Biochemist: The target is cellulose synthase subunit D from Pseudomonadota, with this sequence: MSSDALQTYFRSQQVSLQWLPVLRALAIELAASADAEGLRQLFFKVGERFANDAGDRFEQAQTLAELEEAVNEFWLQLHWGWVQLSEARGTIDIEHQAAPLAEAFGEEHLGWSVGLLEGFYQALFASLGAGASMRVQAVTEACGDMTVTLRFGQLS

The starting design is a 66-residue minibinder: MRKTVRELQAEGGLSDEEMEEVRREYVEEFLRRNPGEEPPASADFMPRFLEPPVRRYAARKAARAA

Predicted starting complex, target first:
């Protein structure tokens, strides 16, 4: 009960009231004029630009923990939540908490708005030197309003 | 400041294809030394894992070109 109210209040603070109705209307118009795969690719490009605009602030990381720390300094400044990066067999699991995607663009559009985080992390790892065969993909069944789960690994 | 894998690749004059050969050599050596284990996925872009094999590959390349 109280945790639901706290979560509801937190989400209400994620996006400026000045922009929220504009972003919601934009998402609705995009969904009416393009298919989900095309919108996911558009948001992927937005995410790549996001990472590129961050510049070289991540290049000094020598471990995954150092990279997580540097990326979280960036996310904190933008109020885009935080991420946990962990090694798994053959992959890096990426758990991004409290990204404002569902609040900004609508819960029903999360299936394509997650592309922004796919593009961000893809471009981040590529800028550090990751090989072209490695991809970041959202794990759709593990994504929700508060958590976006992604995986970096070989294309299957 | 420590160099990134991308900077190490550039210093060694290595193509993206040659970098994939470096990664294959790293994985083969890792498996020989660590039977039954799997190398960390972060080795794909972390210089602490790839600097030694990049430098070895580049030295072999330079020696063949001389």

How does it sit on the target?

Structural biologist: The binder's N-terminal loop and first helix lie against target residues E59, Q62, A126 and G129. A later binder loop runs past the target's E87 and R89 and sets F45 among hydrophobic side chains, while the start of the third helix meets target Q62 and T63. All the structures and binding effects here are model predictions, so experiments could show something different.

Biochemist: How does F45N affect the thermodynamic favourability of binding?

Structural biologist: It is predicted to fall sharply. The binder's F45 nestles among target L67, I92, F125, L128, G129, A130 and F152, whereas with asparagine no reliable bound arrangement emerges. A small polar amide is presumably a poor filling for such a greasy pocket. The starting design remains our working design, the best so far.

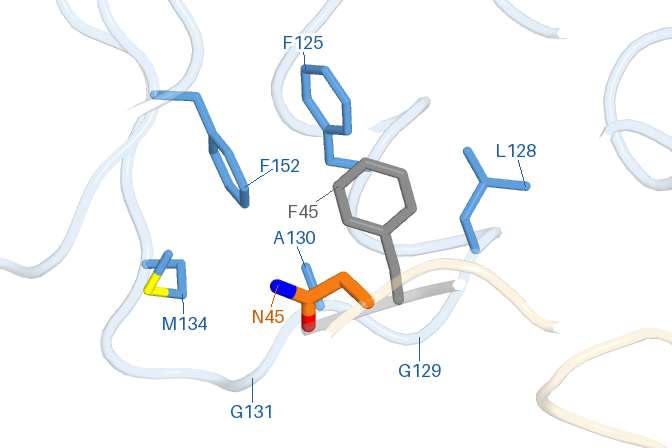
F45N near target F125, L128, M134 and F152, with the old side chain gray, the new one orange and target residues blue. These views use one predicted model apiece and draw its polar contacts as dashes; the text goes by what most predictions agree on, which may be fewer bonds.

Biochemist: Does E7Q reduce the binder's affinity for the target?

Structural biologist: No, it raises the predicted affinity. E7, in the binder's first helix, holds a negative charge close to target E59. Glutamine is about the same size but neutral, and it hydrogen-bonds to E59, so a repulsion seems to become an attraction. Nearby, binder T4 and V5 gain contacts with target L128, and R6 with S127, although A41 loses touch with target I92. E7Q joins the working design.

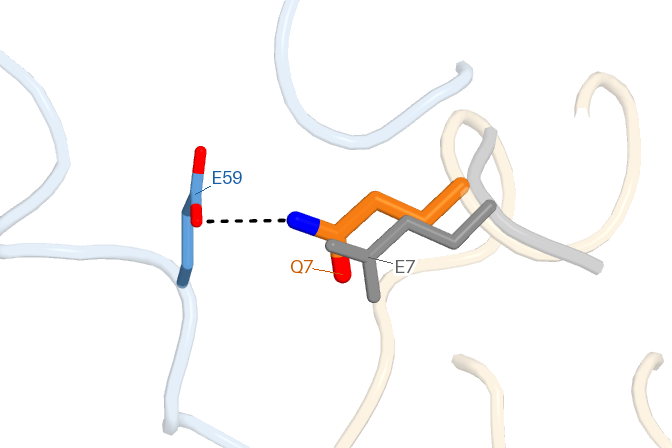
E7Q beside target E59.

Biochemist: Would the T4S variant outcompete the working design for the target?

Structural biologist: No, it is predicted to lose. T4, in the binder's N-terminal loop, rests against target E59 and L128, and serine only grazes them. Serine keeps the hydroxyl but lacks threonine's methyl group, which probably supplies that packing. We keep threonine.

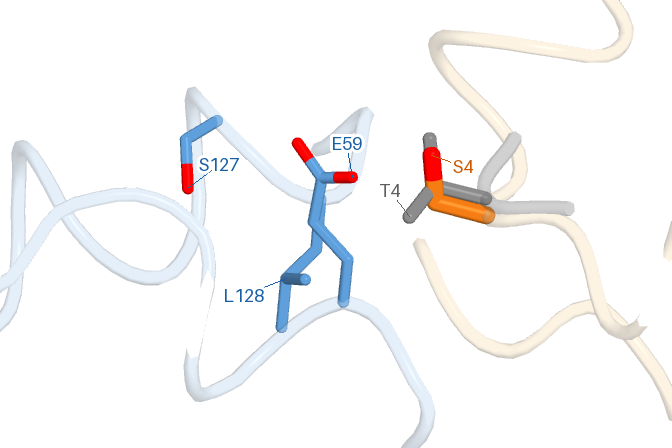
T4S with target E59, S127 and L128.

Biochemist: What happens to binding in the R48E variant?

Structural biologist: It likely goes up a great deal. In the working design, R48 in the binder's third helix simply leans on target T63. Glutamate keeps that contact and adds a hydrogen bond between its backbone and that of target Q62. Binder K3 also bonds to Q62, and S42 settles against target L64 and I92, while V5 leaves G129. No salt bridge appears, so the gain may come from better seating of the chain. The working design now carries E7Q and R48E.

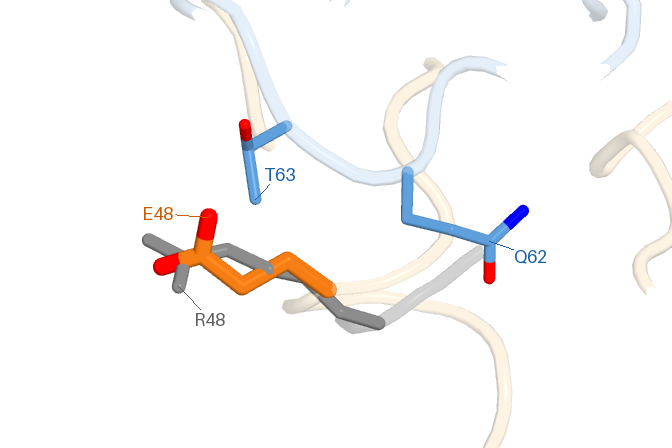
R48E next to target Q62 and T63.

Biochemist: How is the favourability of binding affected by A41L?

Structural biologist: It drops steeply in the prediction. The binder's loop residue A41 touches target T91 and hydrogen-bonds through its backbone to E87. Leucine keeps both and also reaches G90, I92, M134 and F152, but binder T4, V5 and R6 lose their contacts with target L128. The extra bulk may shift the whole binder, gaining local packing at the expense of the N-terminal grip. Alanine stays.

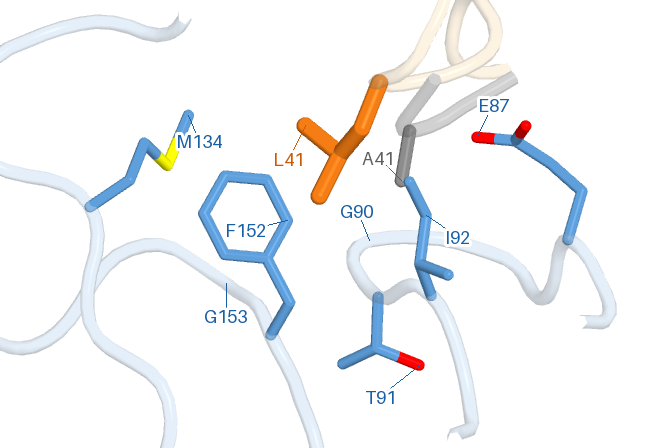
A41L among target E87, T91, I92, M134 and F152.

Biochemist: Does P47A lower affinity?

Structural biologist: Yes, the computed affinity falls. P47, at the start of the binder's third helix, presses against target Q62, which alanine hardly reaches. Proline's ring also restricts the backbone, so the replacement may cost both a contact surface and some rigidity. Proline is retained.

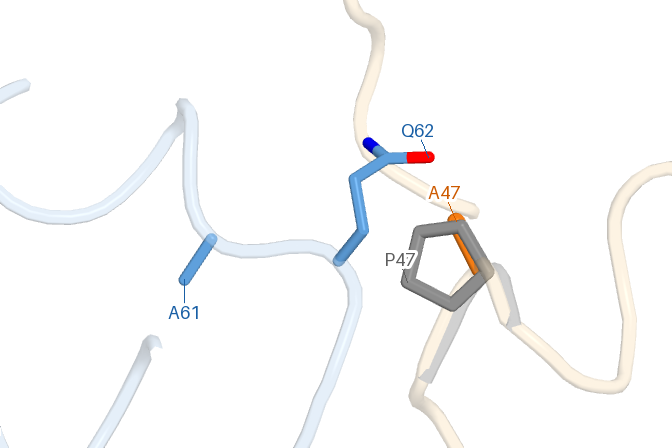
P47A by target A61 and Q62.

Biochemist: Would the E38S variant outcompete the working design?

Structural biologist: Plausibly not; they look evenly matched in the prediction. E38, in a binder loop, lies against target R89 and forms a salt bridge with it. Serine still touches R89 and hydrogen-bonds to it instead. The charge pairing apparently adds little, as is common where water competes for charged groups. The working design is unchanged.

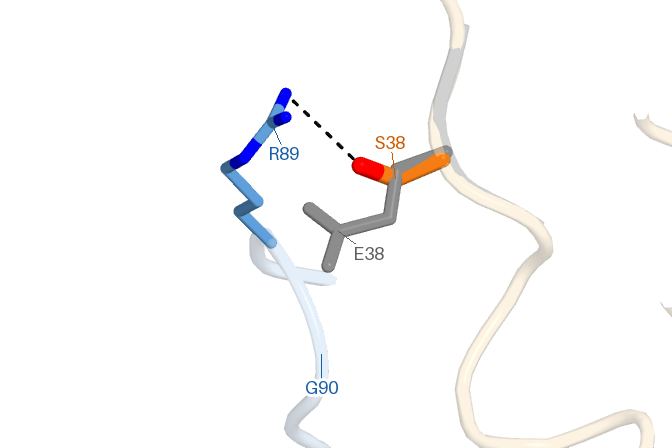
E38S near target R89 and G90.

Biochemist: What happens to binding with V5M?

Structural biologist: It is expected to weaken greatly. V5, in the binder's first helix, makes a main-chain hydrogen bond with the backbone of target L128, while methionine only brushes that residue. Binder T4 and R6 lose their hold on L128 too, and Q7 loses its bond to target E59. Some contacts form elsewhere, but the longer side chain seems to unseat this segment. We keep valine.

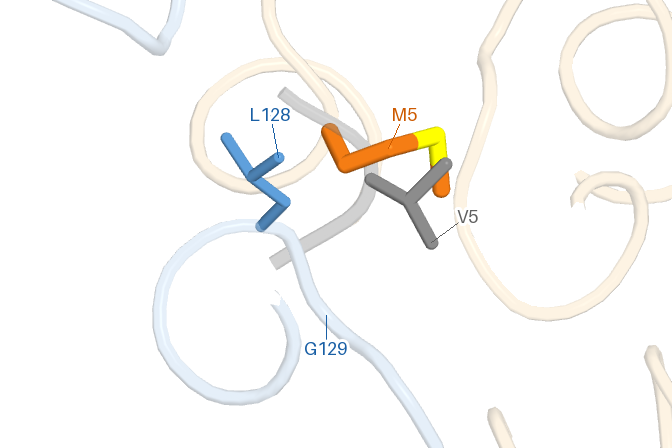
V5M alongside target L128 and G129.

Biochemist: What does A41D do to the favourability of binding?

Structural biologist: The modelled favourability goes down. Aspartate keeps alanine's contacts with target E87 and T91, adds G90 and I92, and hydrogen-bonds to the T91 backbone. However, it brings a negative charge close to E87, and the binder's E38, S42 and D44 each lose some packing. Taken with the leucine variant, this suggests the position suits a small, uncharged residue, so alanine remains.

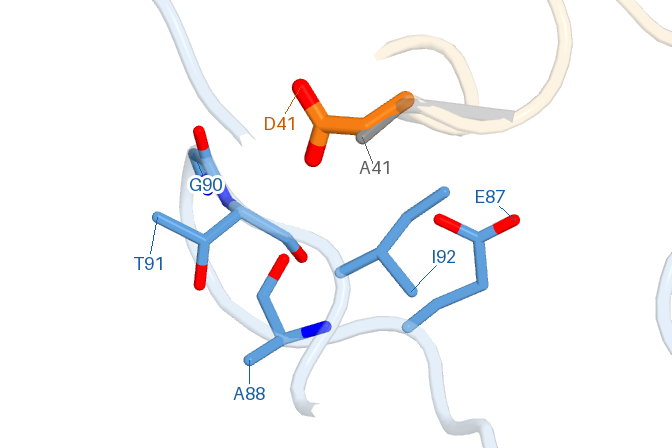
A41D with target E87, G90, T91 and I92.

Biochemist: Does E20D reduce affinity for the target?

Structural biologist: No, it leaves the predicted affinity about where it is. E20, in the binder's second helix, only skims target G131 and A132, and the shorter aspartate makes no lasting contact. There seems to be little to lose here, and the replacement is not adopted.

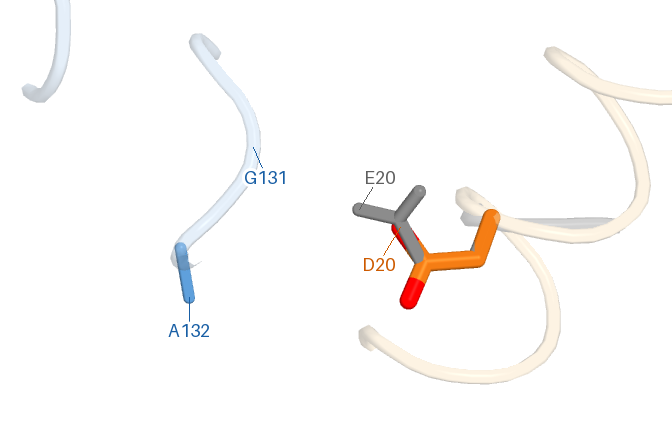
E20D near target G131 and A132.

Biochemist: Would the R23L variant beat the working design to the target?

Structural biologist: No, it is predicted to lose by a wide margin. R23 reaches from the binder's second helix to hydrogen-bond with the backbone of target G129. Leucine is shorter and its side chain cannot donate a hydrogen bond, and the variant has no dependable docked position. That suggests the arginine is an important tether, and it stays.

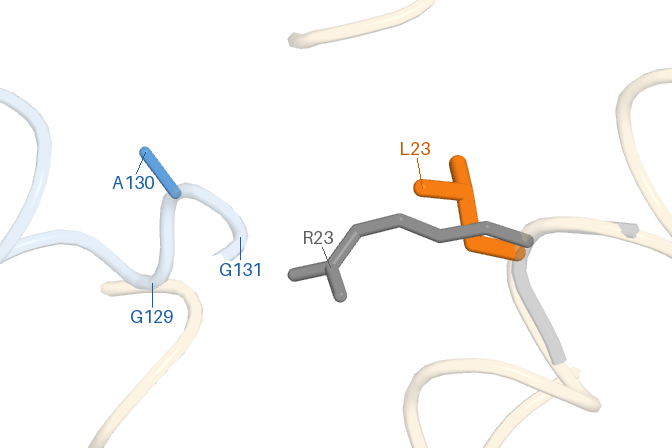
R23L, with the variant laid onto the earlier design's pose, near target G129, A130 and G131.

Biochemist: What becomes of binding in the Q7R variant?

Structural biologist: It likely falls a long way. The binder's Q7 hydrogen-bonds to target E59, and one might expect arginine to form a salt bridge there, yet no trustworthy complex is predicted. That leaves no contacts to explain the result. Perhaps arginine is too long, or sits badly among the positive charges of binder R2, K3 and R6. Glutamine stays, as the best of the residues compared here.

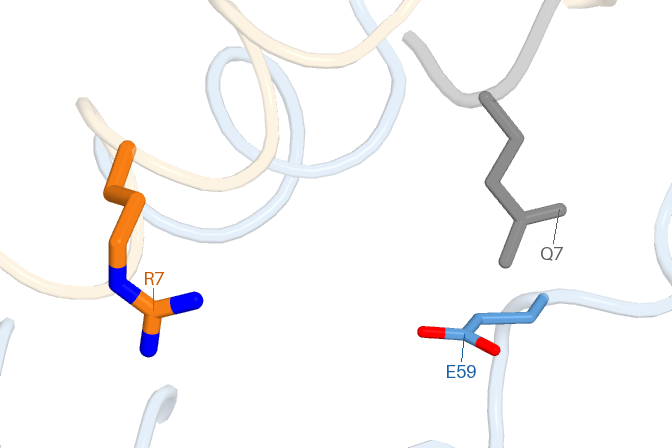
Q7R, with the variant laid onto the earlier design's pose, beside target E59.

Biochemist: How does K3L affect the thermodynamics of binding?

Structural biologist: Binding is computed to become less favourable. K3, in the binder's N-terminal loop, hydrogen-bonds to target Q62 through its backbone, and leucine does the same. Binder S42 and M46 lose contact with target I92 and L67, respectively, but those distant changes don't clearly account for the decline. We keep lysine.

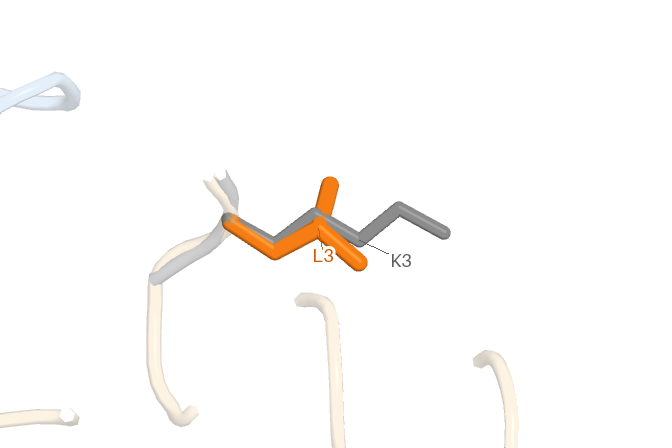
K3L, with no target residue close enough to be drawn.

Biochemist: Does F45M cost the binder affinity?

Structural biologist: No, the predicted affinity is about the same. Methionine gives up phenylalanine's contacts with target L67 and I92 but still fits against F125, L128, G129, A130 and F152. Set beside the asparagine result, this suggests the pocket needs a sizeable hydrophobic side chain, though not necessarily an aromatic one. With no clear gain, phenylalanine stays.

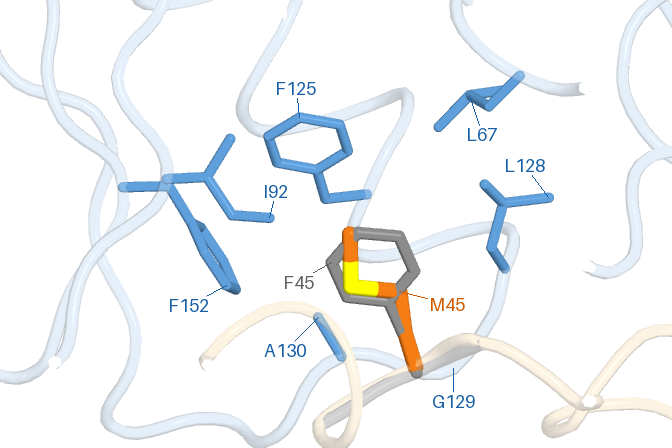
F45M among target L67, I92, F125, L128 and F152.

Biochemist: Would the E38K variant win out over the working design?

Structural biologist: No, it is expected to lose heavily. Lysine touches target R89 and G90, but replaces the salt bridge with a positive charge beside R89. Binder T4, V5 and R6 also come away from target L128. Since serine does without the salt bridge, the likelier culprit is repulsion that shifts the binder. Glutamate is kept.

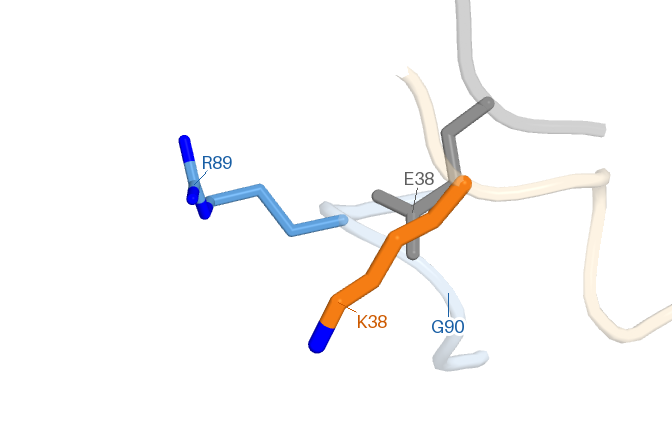
E38K near target R89 and G90.

Biochemist: What happens to binding in the R2E variant?

Structural biologist: It likely stays put. R2, near the binder's N-terminus, hydrogen-bonds to the backbone of target Q60, lies against Q62 and forms a salt bridge with E66. Glutamate loses the bridge but touches Q60 and Q62, and bonds to Q60 through its own backbone. This end of the chain seems able to accommodate either charge. The working design keeps arginine.

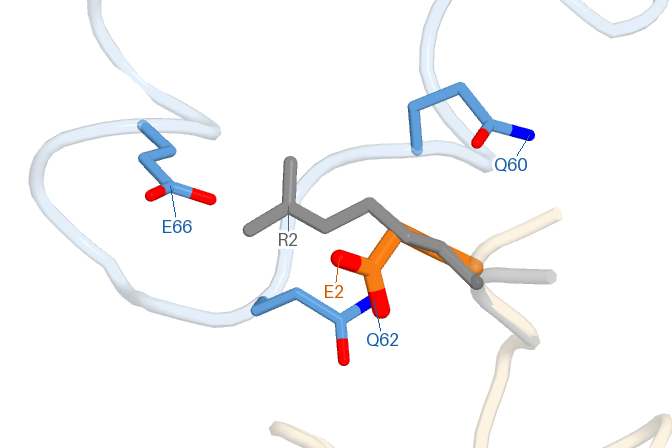
R2E with target Q60, Q62 and E66.

Biochemist: How is the favourability of binding affected by E38D?

Structural biologist: It is essentially unaffected in the prediction. Aspartate preserves the negative charge but is shorter, so it only just reaches target R89 and G90, and the salt bridge is lost. This again suggests that the bridge is dispensable. The replacement is not carried forward.

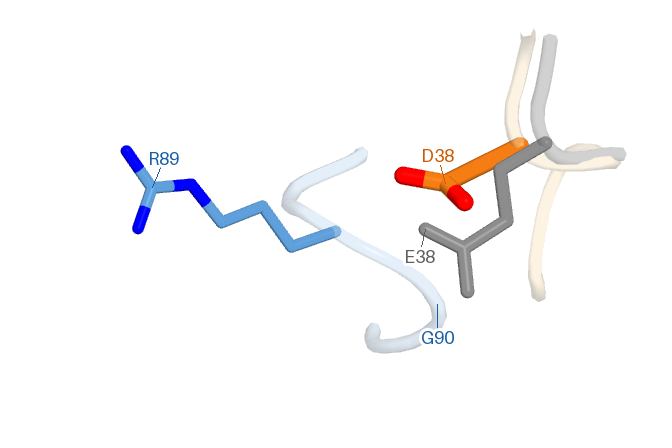
E38D near target R89 and G90.

Biochemist: Does R33E reduce affinity?

Structural biologist: No, the modelled affinity holds roughly level. Position 33 is in the binder's second helix, and neither arginine nor glutamate there has a persistent contact with the target, which probably explains why reversing the charge matters so little. Arginine remains.

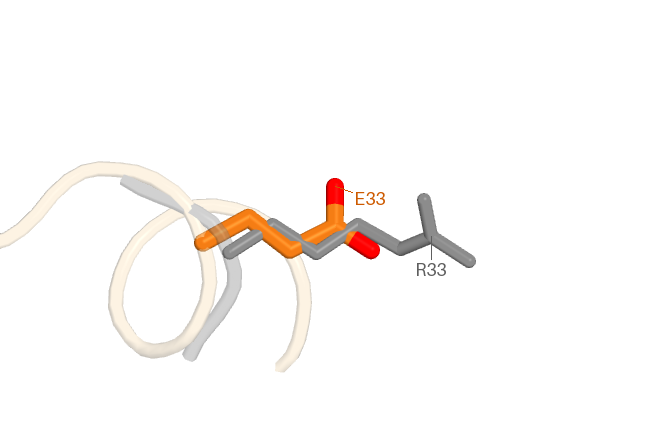
R33E, with no target residue close enough to be drawn.

Biochemist: Would the E38V variant outcompete the working design?

Structural biologist: Plausibly not; the prediction puts them about level. Valine still rests against target R89 but cannot form a salt bridge, and binder M46 loses contact with target Q62 and L67. Acidic, small polar and nonpolar residues thus all appear acceptable at position 38, with only the positively charged lysine faring badly. Glutamate stays.

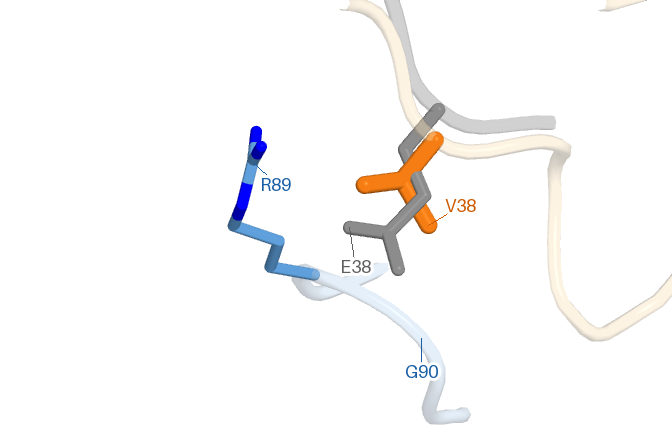
E38V near target R89 and G90.

Biochemist: Which design comes out best overall?

Structural biologist: The one carrying E7Q and R48E. It is predicted to bind far better than the starting design, with a confidently modelled interface. Its sequence is: MRKTVRQLQAEGGLSDEEMEEVRREYVEEFLRRNPGEEPPASADFMPEFLEPPVRRYAARKAARAA

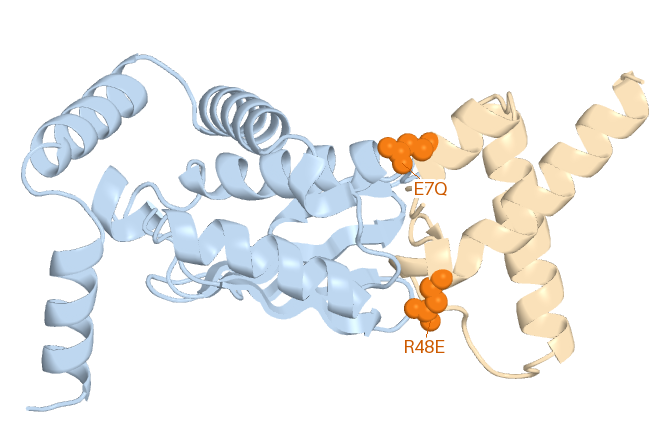
The whole final complex, with the target pale blue, the binder pale orange and the side chains that differ from the start as orange spheres.

Biochemist: So what does this target want from a binder?

Structural biologist: The predictions favour a large hydrophobic residue, phenylalanine or methionine, at binder position 45, in the pocket lined by target F125, L128 and F152. They favour arginine at 23 to reach the target's G129 backbone, and neutral glutamine at 7 to pair with its E59. Compact T4 and V5 suit the approach to target L128, and small A41 suits the strands around target E87 and T91. By target Q62 and T63, the preferred binder residues are proline at 47, glutamate over arginine at 48 and, for unclear reasons, lysine over leucine at 3.

Binder positions 2, 20 and 33 look tolerant of the replacements compared, as does 38 if it is not positively charged. The predictions argue against a small polar residue at 45, either charge at 7, leucine at 23, trimming T4 or P47, and extra bulk at 5 or 41. Added contacts in one place are not expected to help if they cost the binder its hold on target L128.